# Nanobody substitutions against a Sphingomonas short chain dehydrogenase-like protein

A binder at this site had to cover a nonpolar patch between a helix and a strand while satisfying the strand's exposed backbone and the polar groups around the rim. The target was a short chain dehydrogenase-like proteobacteria domain-containing protein from Sphingomonas, possibly a single domain of it.

Target sequence: MRLTLEPGDDIAALVRAGAGESLVVVIPSMLDSLAMAQARASIGPLAIERSPATRVNAIVLVEGAASAHVDAAVNFLEQAQSTTGQVIEILPR

Starting nanobody (VHH): QVQLQESGGGLVQAGGSLRLSCAVSGISISDFAMYWYRQAPGKQRELVAIISSDDLELYADSAKGRFTISRDNTKNTVYLQMDNLKPEDTAVYYCNAILEGVEYWGQGTQVTVSS

Structure prediction before any mutation:
Amino acid sequence: MRLTLEPGDDIAALVRAGAGESLVVVIPSMLDSLAMAQARASIGPLAIERSPATRVNAIVLVEGAASAHVDAAVNFLEQAQSTTGQVIEILPR
Amino acid sequence: QVQLQESGGGLVQAGGSLRLSCAVSGISISDFAMYWYRQAPGKQRELVAIISSDDLELYADSAKGRFTISRDNTKNTVYLQMDNLKPEDTAVYYCNAILEGVEYWGQGTQVTVSS
Repeated sequence: MRLTLEPGDDIAALVRAGAGESLVVVIPSMLDSLAMAQARASIGPLAIERSPATRVNAIVLVEGAASAHVDAAVNFLEQAQSTTGQVIEILPR
Repeated sequence: QVQLQESGGGLVQAGGSLRLSCAVSGISISDFAMYWYRQAPGKQRELVAIISSDDLELYADSAKGRFTISRDNTKNTVYLQMDNLKPEDTAVYYCNAILEGVEYWGQGTQVTVSS
């Protein structure tokens, strides 16, 4: 399940409301530095909280990331059954 | 039968480099995403990098800027170039492929970074 974080969202509330075996939080590039640091740091603890029934991972968008690359990254994390609590970035090409 | 075999691990000083290889048989890596993971003693296994069938590269924060995933489809082999190694990178490194929800793992290769 893809969960898109909007500026000002409560990431814990977003993840706690998520359903299914795998949650992928998409973290936008437009967050200020404090909000970004808080969002990244929240993924590990939330993954522990939702374990073992639900995996929680995040993708940090870079400016100009193609939607197809974001879709592929979400799909990889949803398939990676041994992966939880990870924060990854998309590198172009 | 799908088989993955890692190699290239060893002992290296901090700041050094290693290149890991994952030789794959039973499938063509050109058709699938390939993954590198690592696991340090007493820690949870963590994702390091992913390379898609279209060569899109994804990296964990811990690997970004220091590690490079690549592949050679003619050798059916995936690589992890690790530069500027730190003691925190000490772990067993595994390659992985996922086919129709089934995970295939190699036996792992030990990387030890001395301070």

Residues are numbered sequentially along each chain, not by an antibody scheme. On the target, helix residues A72, A73 and F76 formed the patch with strand residues I88 and I90. All structures and binding outcomes here were computed predictions, and none was measured experimentally. Each candidate was made from the template, meaning the best design so far, and compared with it.

Candidate 1 carried L58E+Y59L. Binder L58 had rested on target A73, F76, I88 and I90, while Y59 paired its backbone with target E89 and touched L91. The modelled interface deteriorated, and the nanobody could not be placed reliably. A carboxylate on the nonpolar patch was a plausible cause, although the two substitutions were not tested separately.

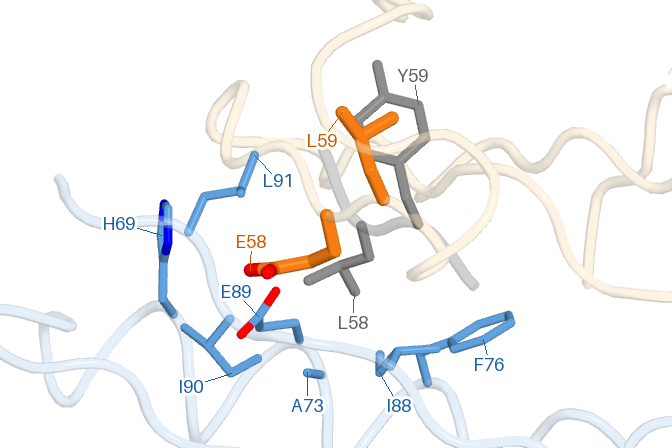
L58E+Y59L near target A73, F76 and I88 to L91, with old side chains in gray, new ones in orange and target residues in blue. Each close-up shows one of several predicted models, with close polar atoms joined by dashes; the text follows the consensus of the predictions, so the two can differ.

Candidate 2 made L56N in CDR2, where the leucine had leaned against target H69. The interface deteriorated in the model. No dependable pose emerged, but asparagine, similar in size and much more polar, may have been a poorer cover for the histidine ring.

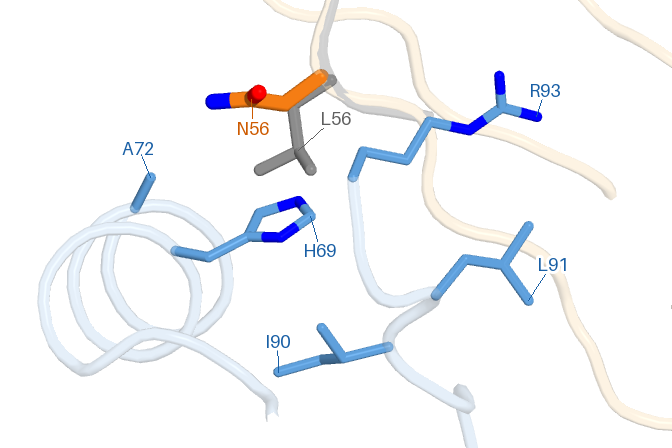
L56N with target H69, A72, I90, L91 and R93.

Candidate 3 introduced A33V at a CDR1 position touching target F76. The modelled interface was essentially unchanged, and the template kept alanine. Valine still met F76, and binder E57 picked up a contact with target R93. There appeared to be room for the extra methyl groups, but little to gain from them.

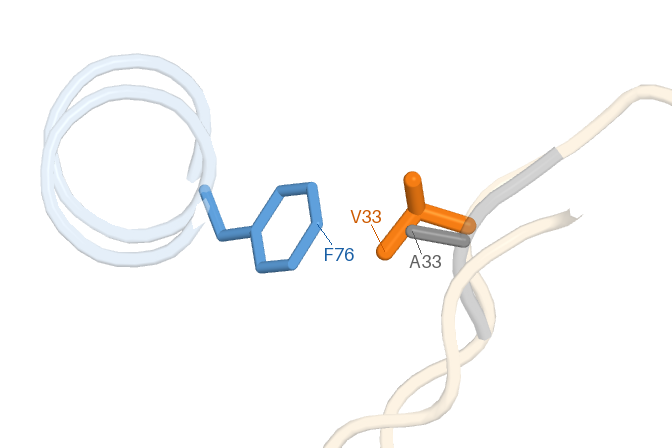
A33V beside target F76.

Candidate 4 tested I50L, exchanging an isoleucine that lay against target F76 for its isomer. The modelled interface deteriorated, leaving the binding mode uncertain. Since size and hydrophobicity hardly changed, the fit against the ring probably depended on where the side chain branched.

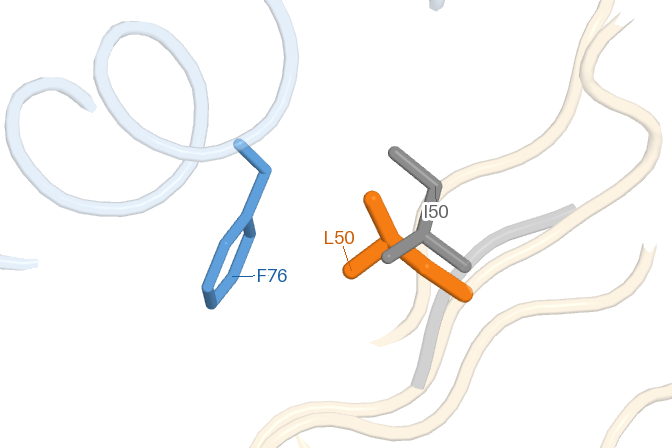
I50L beside target F76.

Candidate 5 combined L58M+G101R. Binder L58 had covered target A73, F76, I88 and I90, whereas G101 in CDR3 only grazed target Q81. The modelled interface improved, and the pair entered the template. Methionine covered the same residues, and arginine remained at the fringe of Q81. A flexible nonpolar chain may have suited the patch, but the contacts neither explained the gain nor assigned it to either substitution.

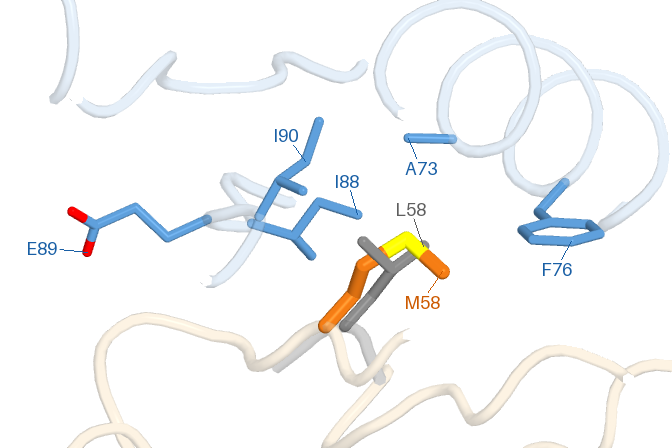
L58M with target A73, F76, I88, E89 and I90.

Candidate 6 carried S52P+Y59H, both in CDR2. The serine had touched target F76, and the tyrosine had lain on target L91 while hydrogen bonding, backbone to backbone, with E89. The modelled interface deteriorated, and no trustworthy pose was found. Proline may have distorted the loop, or histidine may have been too polar beside L91; their effects could not be separated.

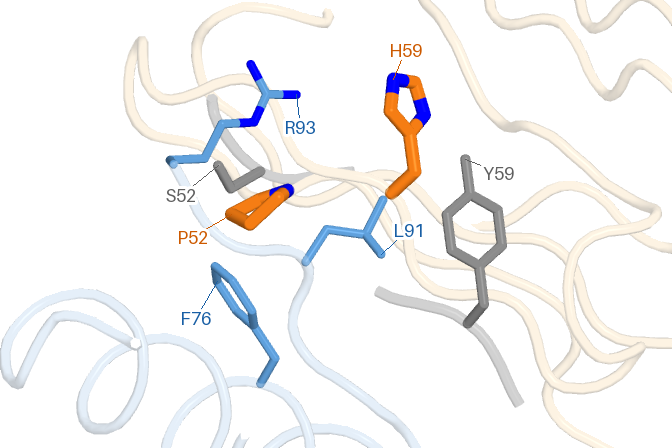
S52P+Y59H laid onto the earlier design's pose, with target F76, L91 and R93.

Candidate 7 made R101L, replacing an arginine in only marginal contact with target Q81. The modelled interface held about level, so arginine stayed. Leucine was just as peripheral, suggesting that a positive charge here mattered little in this template.

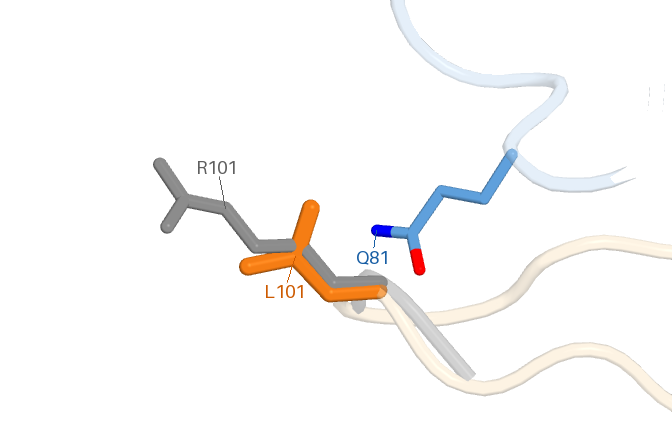
R101L near target Q81.

Candidate 8 introduced Y59I where the binder's backbone paired with target E89 and the tyrosine met L91. The modelled interface improved, and I59 was carried forward. Both interactions survived, and binder E57 now lay against target L91 and formed a main-chain hydrogen bond with it. Isoleucine is beta-branched and favors extended conformations, which may have helped lengthen the pairing along the target strand.

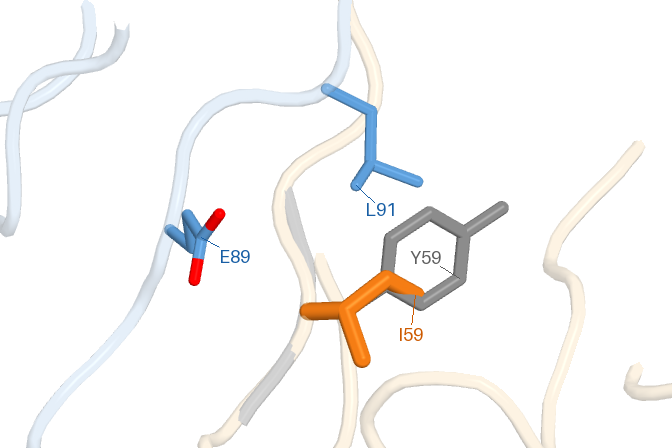
Y59I with target E89 and L91.

Candidate 9 tested L56Y at a leucine that now touched target H69 and I90. The modelled interface deteriorated sharply. With no reliable pose to inspect, the cause remained uncertain, though the larger ring may not have fitted the way this particular template sat on the target.

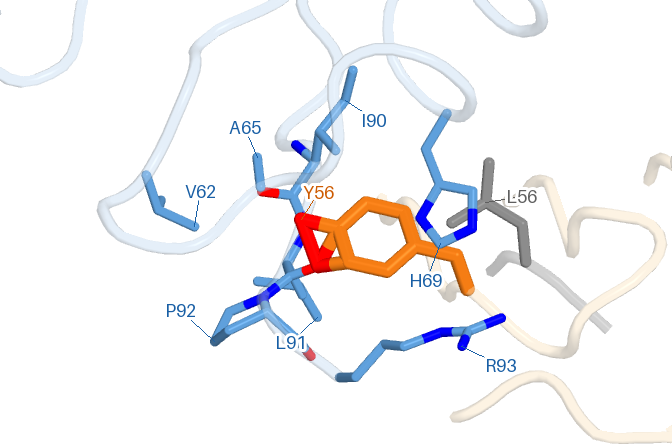
L56Y with target residues including H69, I90, L91 and R93.

Candidate 10 reversed a CDR3 charge with E103K. The glutamate had hydrogen bonded to the backbone of target Q81 and to S82. The modelled interface deteriorated severely, and the nanobody had no well-defined placement. A lysine side chain cannot accept hydrogen bonds as a carboxylate does, so it probably made a poor partner for this target loop.

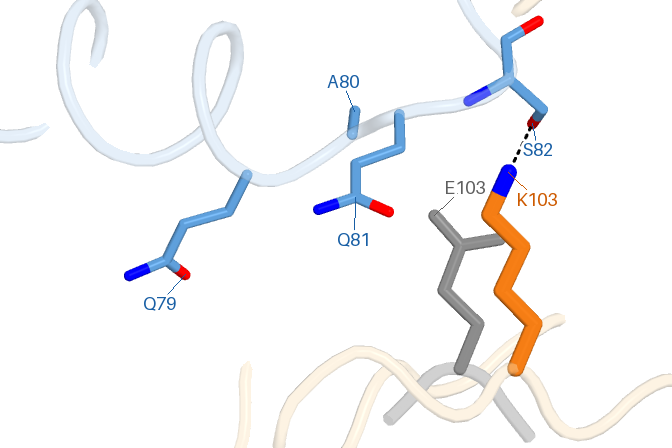
E103K with target Q79, A80, Q81 and S82.

Candidate 11 carried Y35Q. The binder's tyrosine had pressed against target F76 and hydrogen bonded to its backbone. In the model, the interface deteriorated. Glutamine still touched F76 but lacked that bond, and binder A33, S52 and M58 all lost contact with F76. New hydrogen bonds, from the binder's L47 backbone to target Q86 and from binder E103 to the target's S82 backbone, did not compensate. A long polar side chain may have disturbed the nonpolar cluster around the ring.

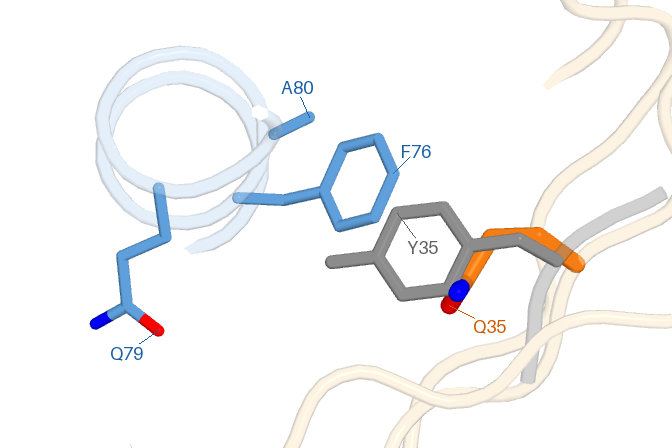
Y35Q with target F76, Q79 and A80.

Candidate 12 made Y35A, shortening the same tyrosine that had met the ring and backbone of target F76. The modelled interface improved, and this became the template. Alanine touched F76 without the hydrogen bond. Binder L47 shifted from target T83 to F76 and gained a backbone hydrogen bond to Q86, while binder Y37 settled against target T83. Binder S52 and L56 lost their contacts with target F76 and I90, respectively. The tyrosine's bond was evidently dispensable, and a small nonpolar residue may have let the framework close around F76.

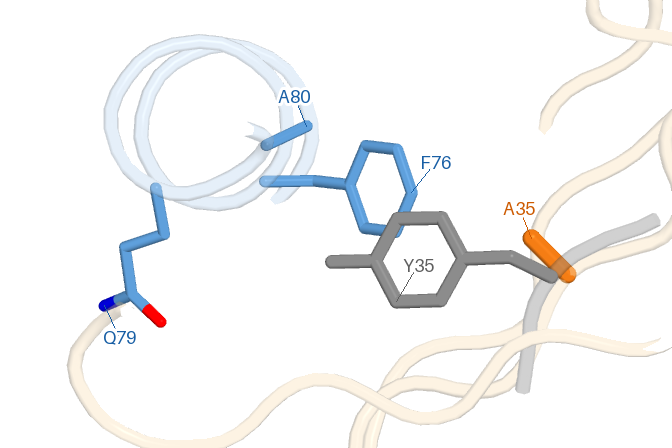
Y35A with target F76, Q79 and A80.

Candidate 13 combined L99T+R101L in CDR3. Binder L99 had only brushed target Q79, while R101 in this template formed a salt bridge with target E21 and touched Q81. The modelled interface deteriorated. Threonine stayed marginal, and the new leucine found no consistent partner. Binder E100 gained contact with target Q79, but binder E103 lost its bond to the target's Q81 backbone. Losing a salt bridge absent at candidate 7 could explain the different result, although L99T may also have contributed.

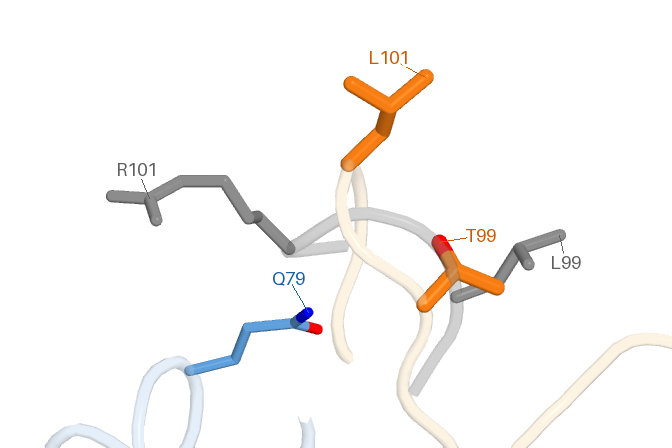
L99T+R101L near target Q79, with the old binder laid onto the new pose.

Candidate 14 introduced M58H where methionine lay across target A72, A73 and I90. The substitution made the modelled interface deteriorate. Histidine kept those contacts, reached target I88 and hydrogen bonded to the H69 backbone. Elsewhere, binder L56 gained target A72, and binder E103 lost its bond to the target's S82 backbone. The cost of burying a polar ring on the nonpolar patch may have outweighed the added contacts.

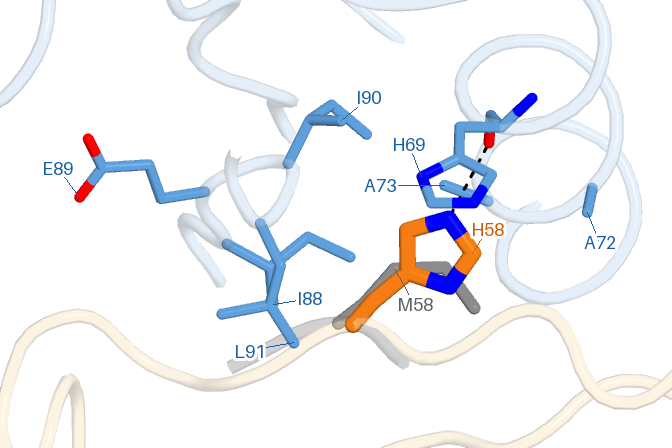
M58H with target residues including H69, A72, A73, I88 and I90.

Candidate 15 tested L56Y on the current template, where the leucine touched target A68 and H69. The modelled interface improved, and Y56 was kept. Tyrosine spanned target A68, H69, A72 and R93, while binder E57 gained a backbone hydrogen bond to target H69 and contact with L91. Binder E103 lost contact with target A80 and its bonds to the Q81 and S82 backbone. Only Y35A distinguished this design from candidate 9, so the repacking around target F76 had probably given the tyrosine a more suitable place to lie.

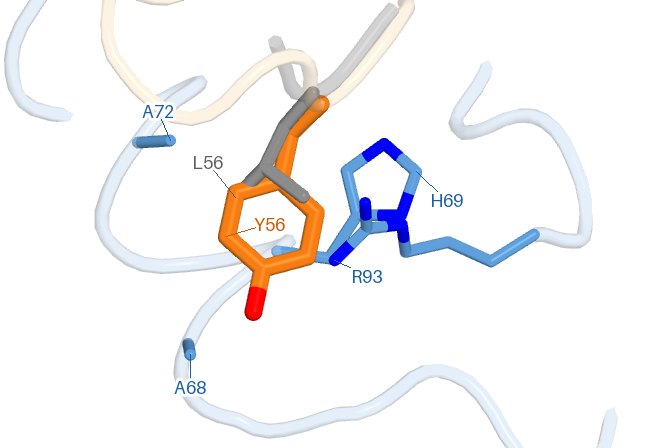
L56Y with target A68, H69, A72 and R93.

Candidate 16 made S52M at a serine that scarcely reached target A72. The modelled interface deteriorated greatly. Methionine contacted target A72 and F76, but binder Y37 lost F76, and binder Y56 left target A68 and A72 while gaining a hydrogen bond to the L91 backbone. The longer side chain seemed to act as a wedge, displacing more useful contacts.

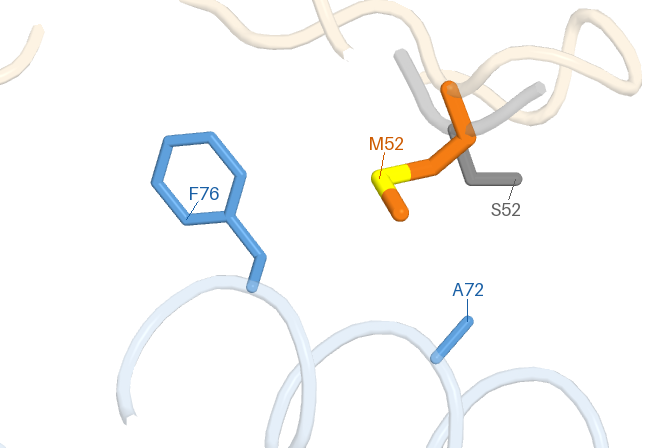
S52M with target A72 and F76.

Candidate 17 carried I50D, placing aspartate where isoleucine had rested on target F76. The modelled interface deteriorated steeply, with no credible pose. The substitution probably both removed close nonpolar packing and put a charge where water could not easily solvate it.

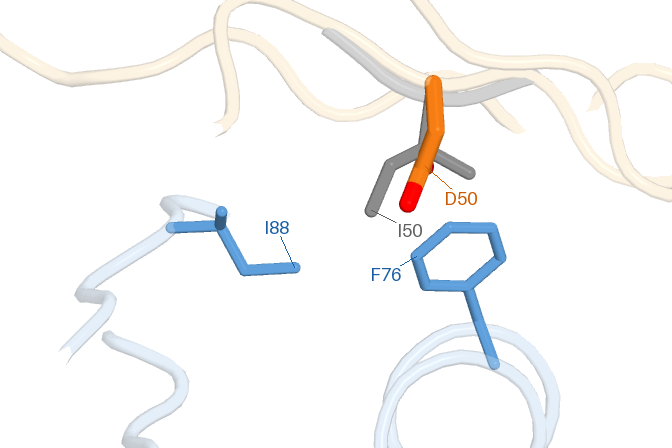
I50D laid onto the earlier design's pose, with target F76 and I88.

Candidate 18 introduced S52W at the serine lying just within reach of target A72. The modelled interface deteriorated by a wide margin. Tryptophan covered target A72, A73 and F76, but binder Y37 and Y56 lost the same contacts as with methionine, and Y56 again bonded to the target's L91 backbone. That two different large side chains caused the same rearrangement suggested a limit on size here.

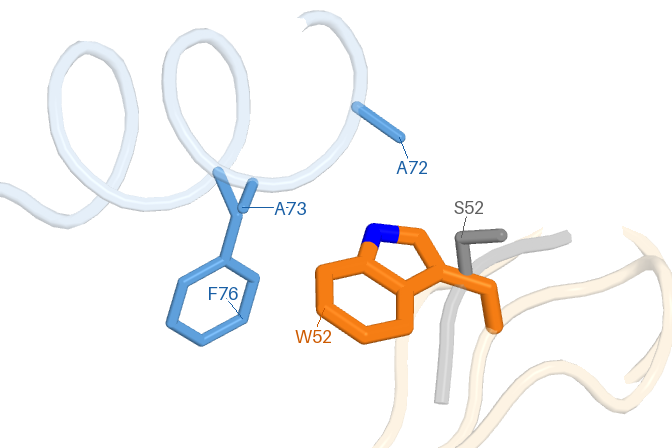
S52W with target A72, A73 and F76.

Candidate 19 made D54E, lengthening a CDR2 aspartate that had only skimmed target R93. The modelled interface improved, and E54 joined the template. It hydrogen bonded to R93 through its backbone, and binder E103 regained its bond to the target's Q81 backbone. No salt bridge with R93 appeared, so the benefit may have come from a small adjustment of the loop.

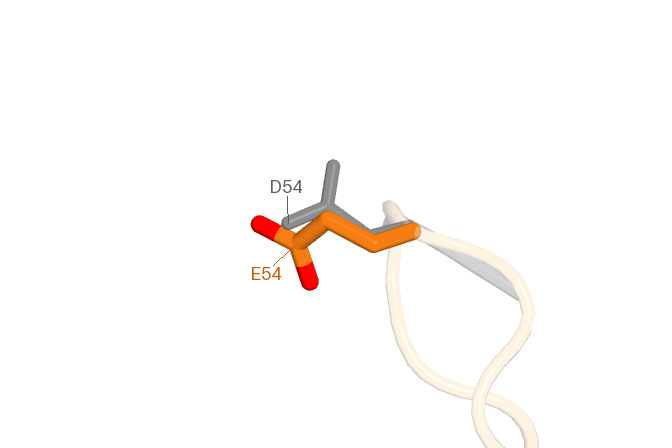
D54E, with no target residue near enough to be drawn.

The best design overall was candidate 19, carrying Y35A+D54E+L56Y+L58M+Y59I+G101R. Its modelled interface was greatly improved over the start and was predicted with confidence.

Final sequence: QVQLQESGGGLVQAGGSLRLSCAVSGISISDFAMAWYRQAPGKQRELVAIISSEDYEMIADSAKGRFTISRDNTKNTVYLQMDNLKPEDTAVYYCNAILERVEYWGQGTQVTVSS

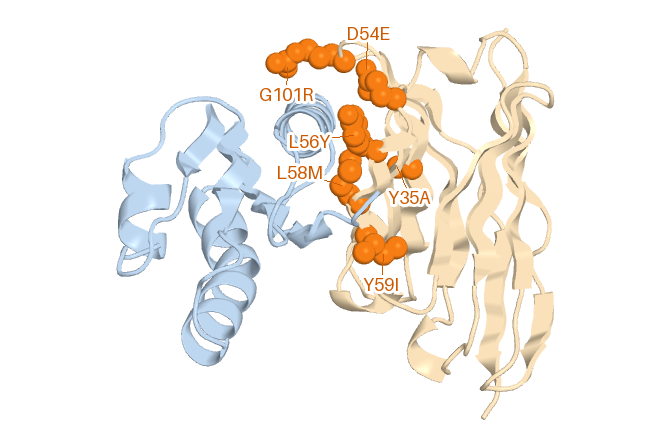
The whole final complex, with the target in pale blue, the binder in pale orange and side chains that differ from the start as orange spheres.

At the center of the site, the predictions favored a closely fitted nonpolar enclosure for target F76, built from binder A33, A35, Y37, L47, I50 and I98. Position 35 did better with alanine than with tyrosine or glutamine, position 33 tolerated valine, and position 50 preferred isoleucine even to leucine. Next to this cluster, binder position 58 suited a nonpolar chain such as methionine over target A73, I88 and I90.

Along the edge, the predictions favored backbone pairing of binder I59 and E57 with target E89 and L91, with a beta-branched residue at 59. Tyrosine at binder 56, between the target helix and R93, helped only once A35 was present, and glutamate was preferred to aspartate at 54. Binder E103 supplied an acceptor for the loop around target Q81. Salt bridges from binder D61 and K64 to target R40 and E89 were present at both start and finish, but were never tested.

The predictions disfavored bulk at binder position 52, lysine at 103, asparagine at 56, and charged or polar replacements at 50 and 58. Added contacts did not help when they appeared to displace neighbors or bury a polar group.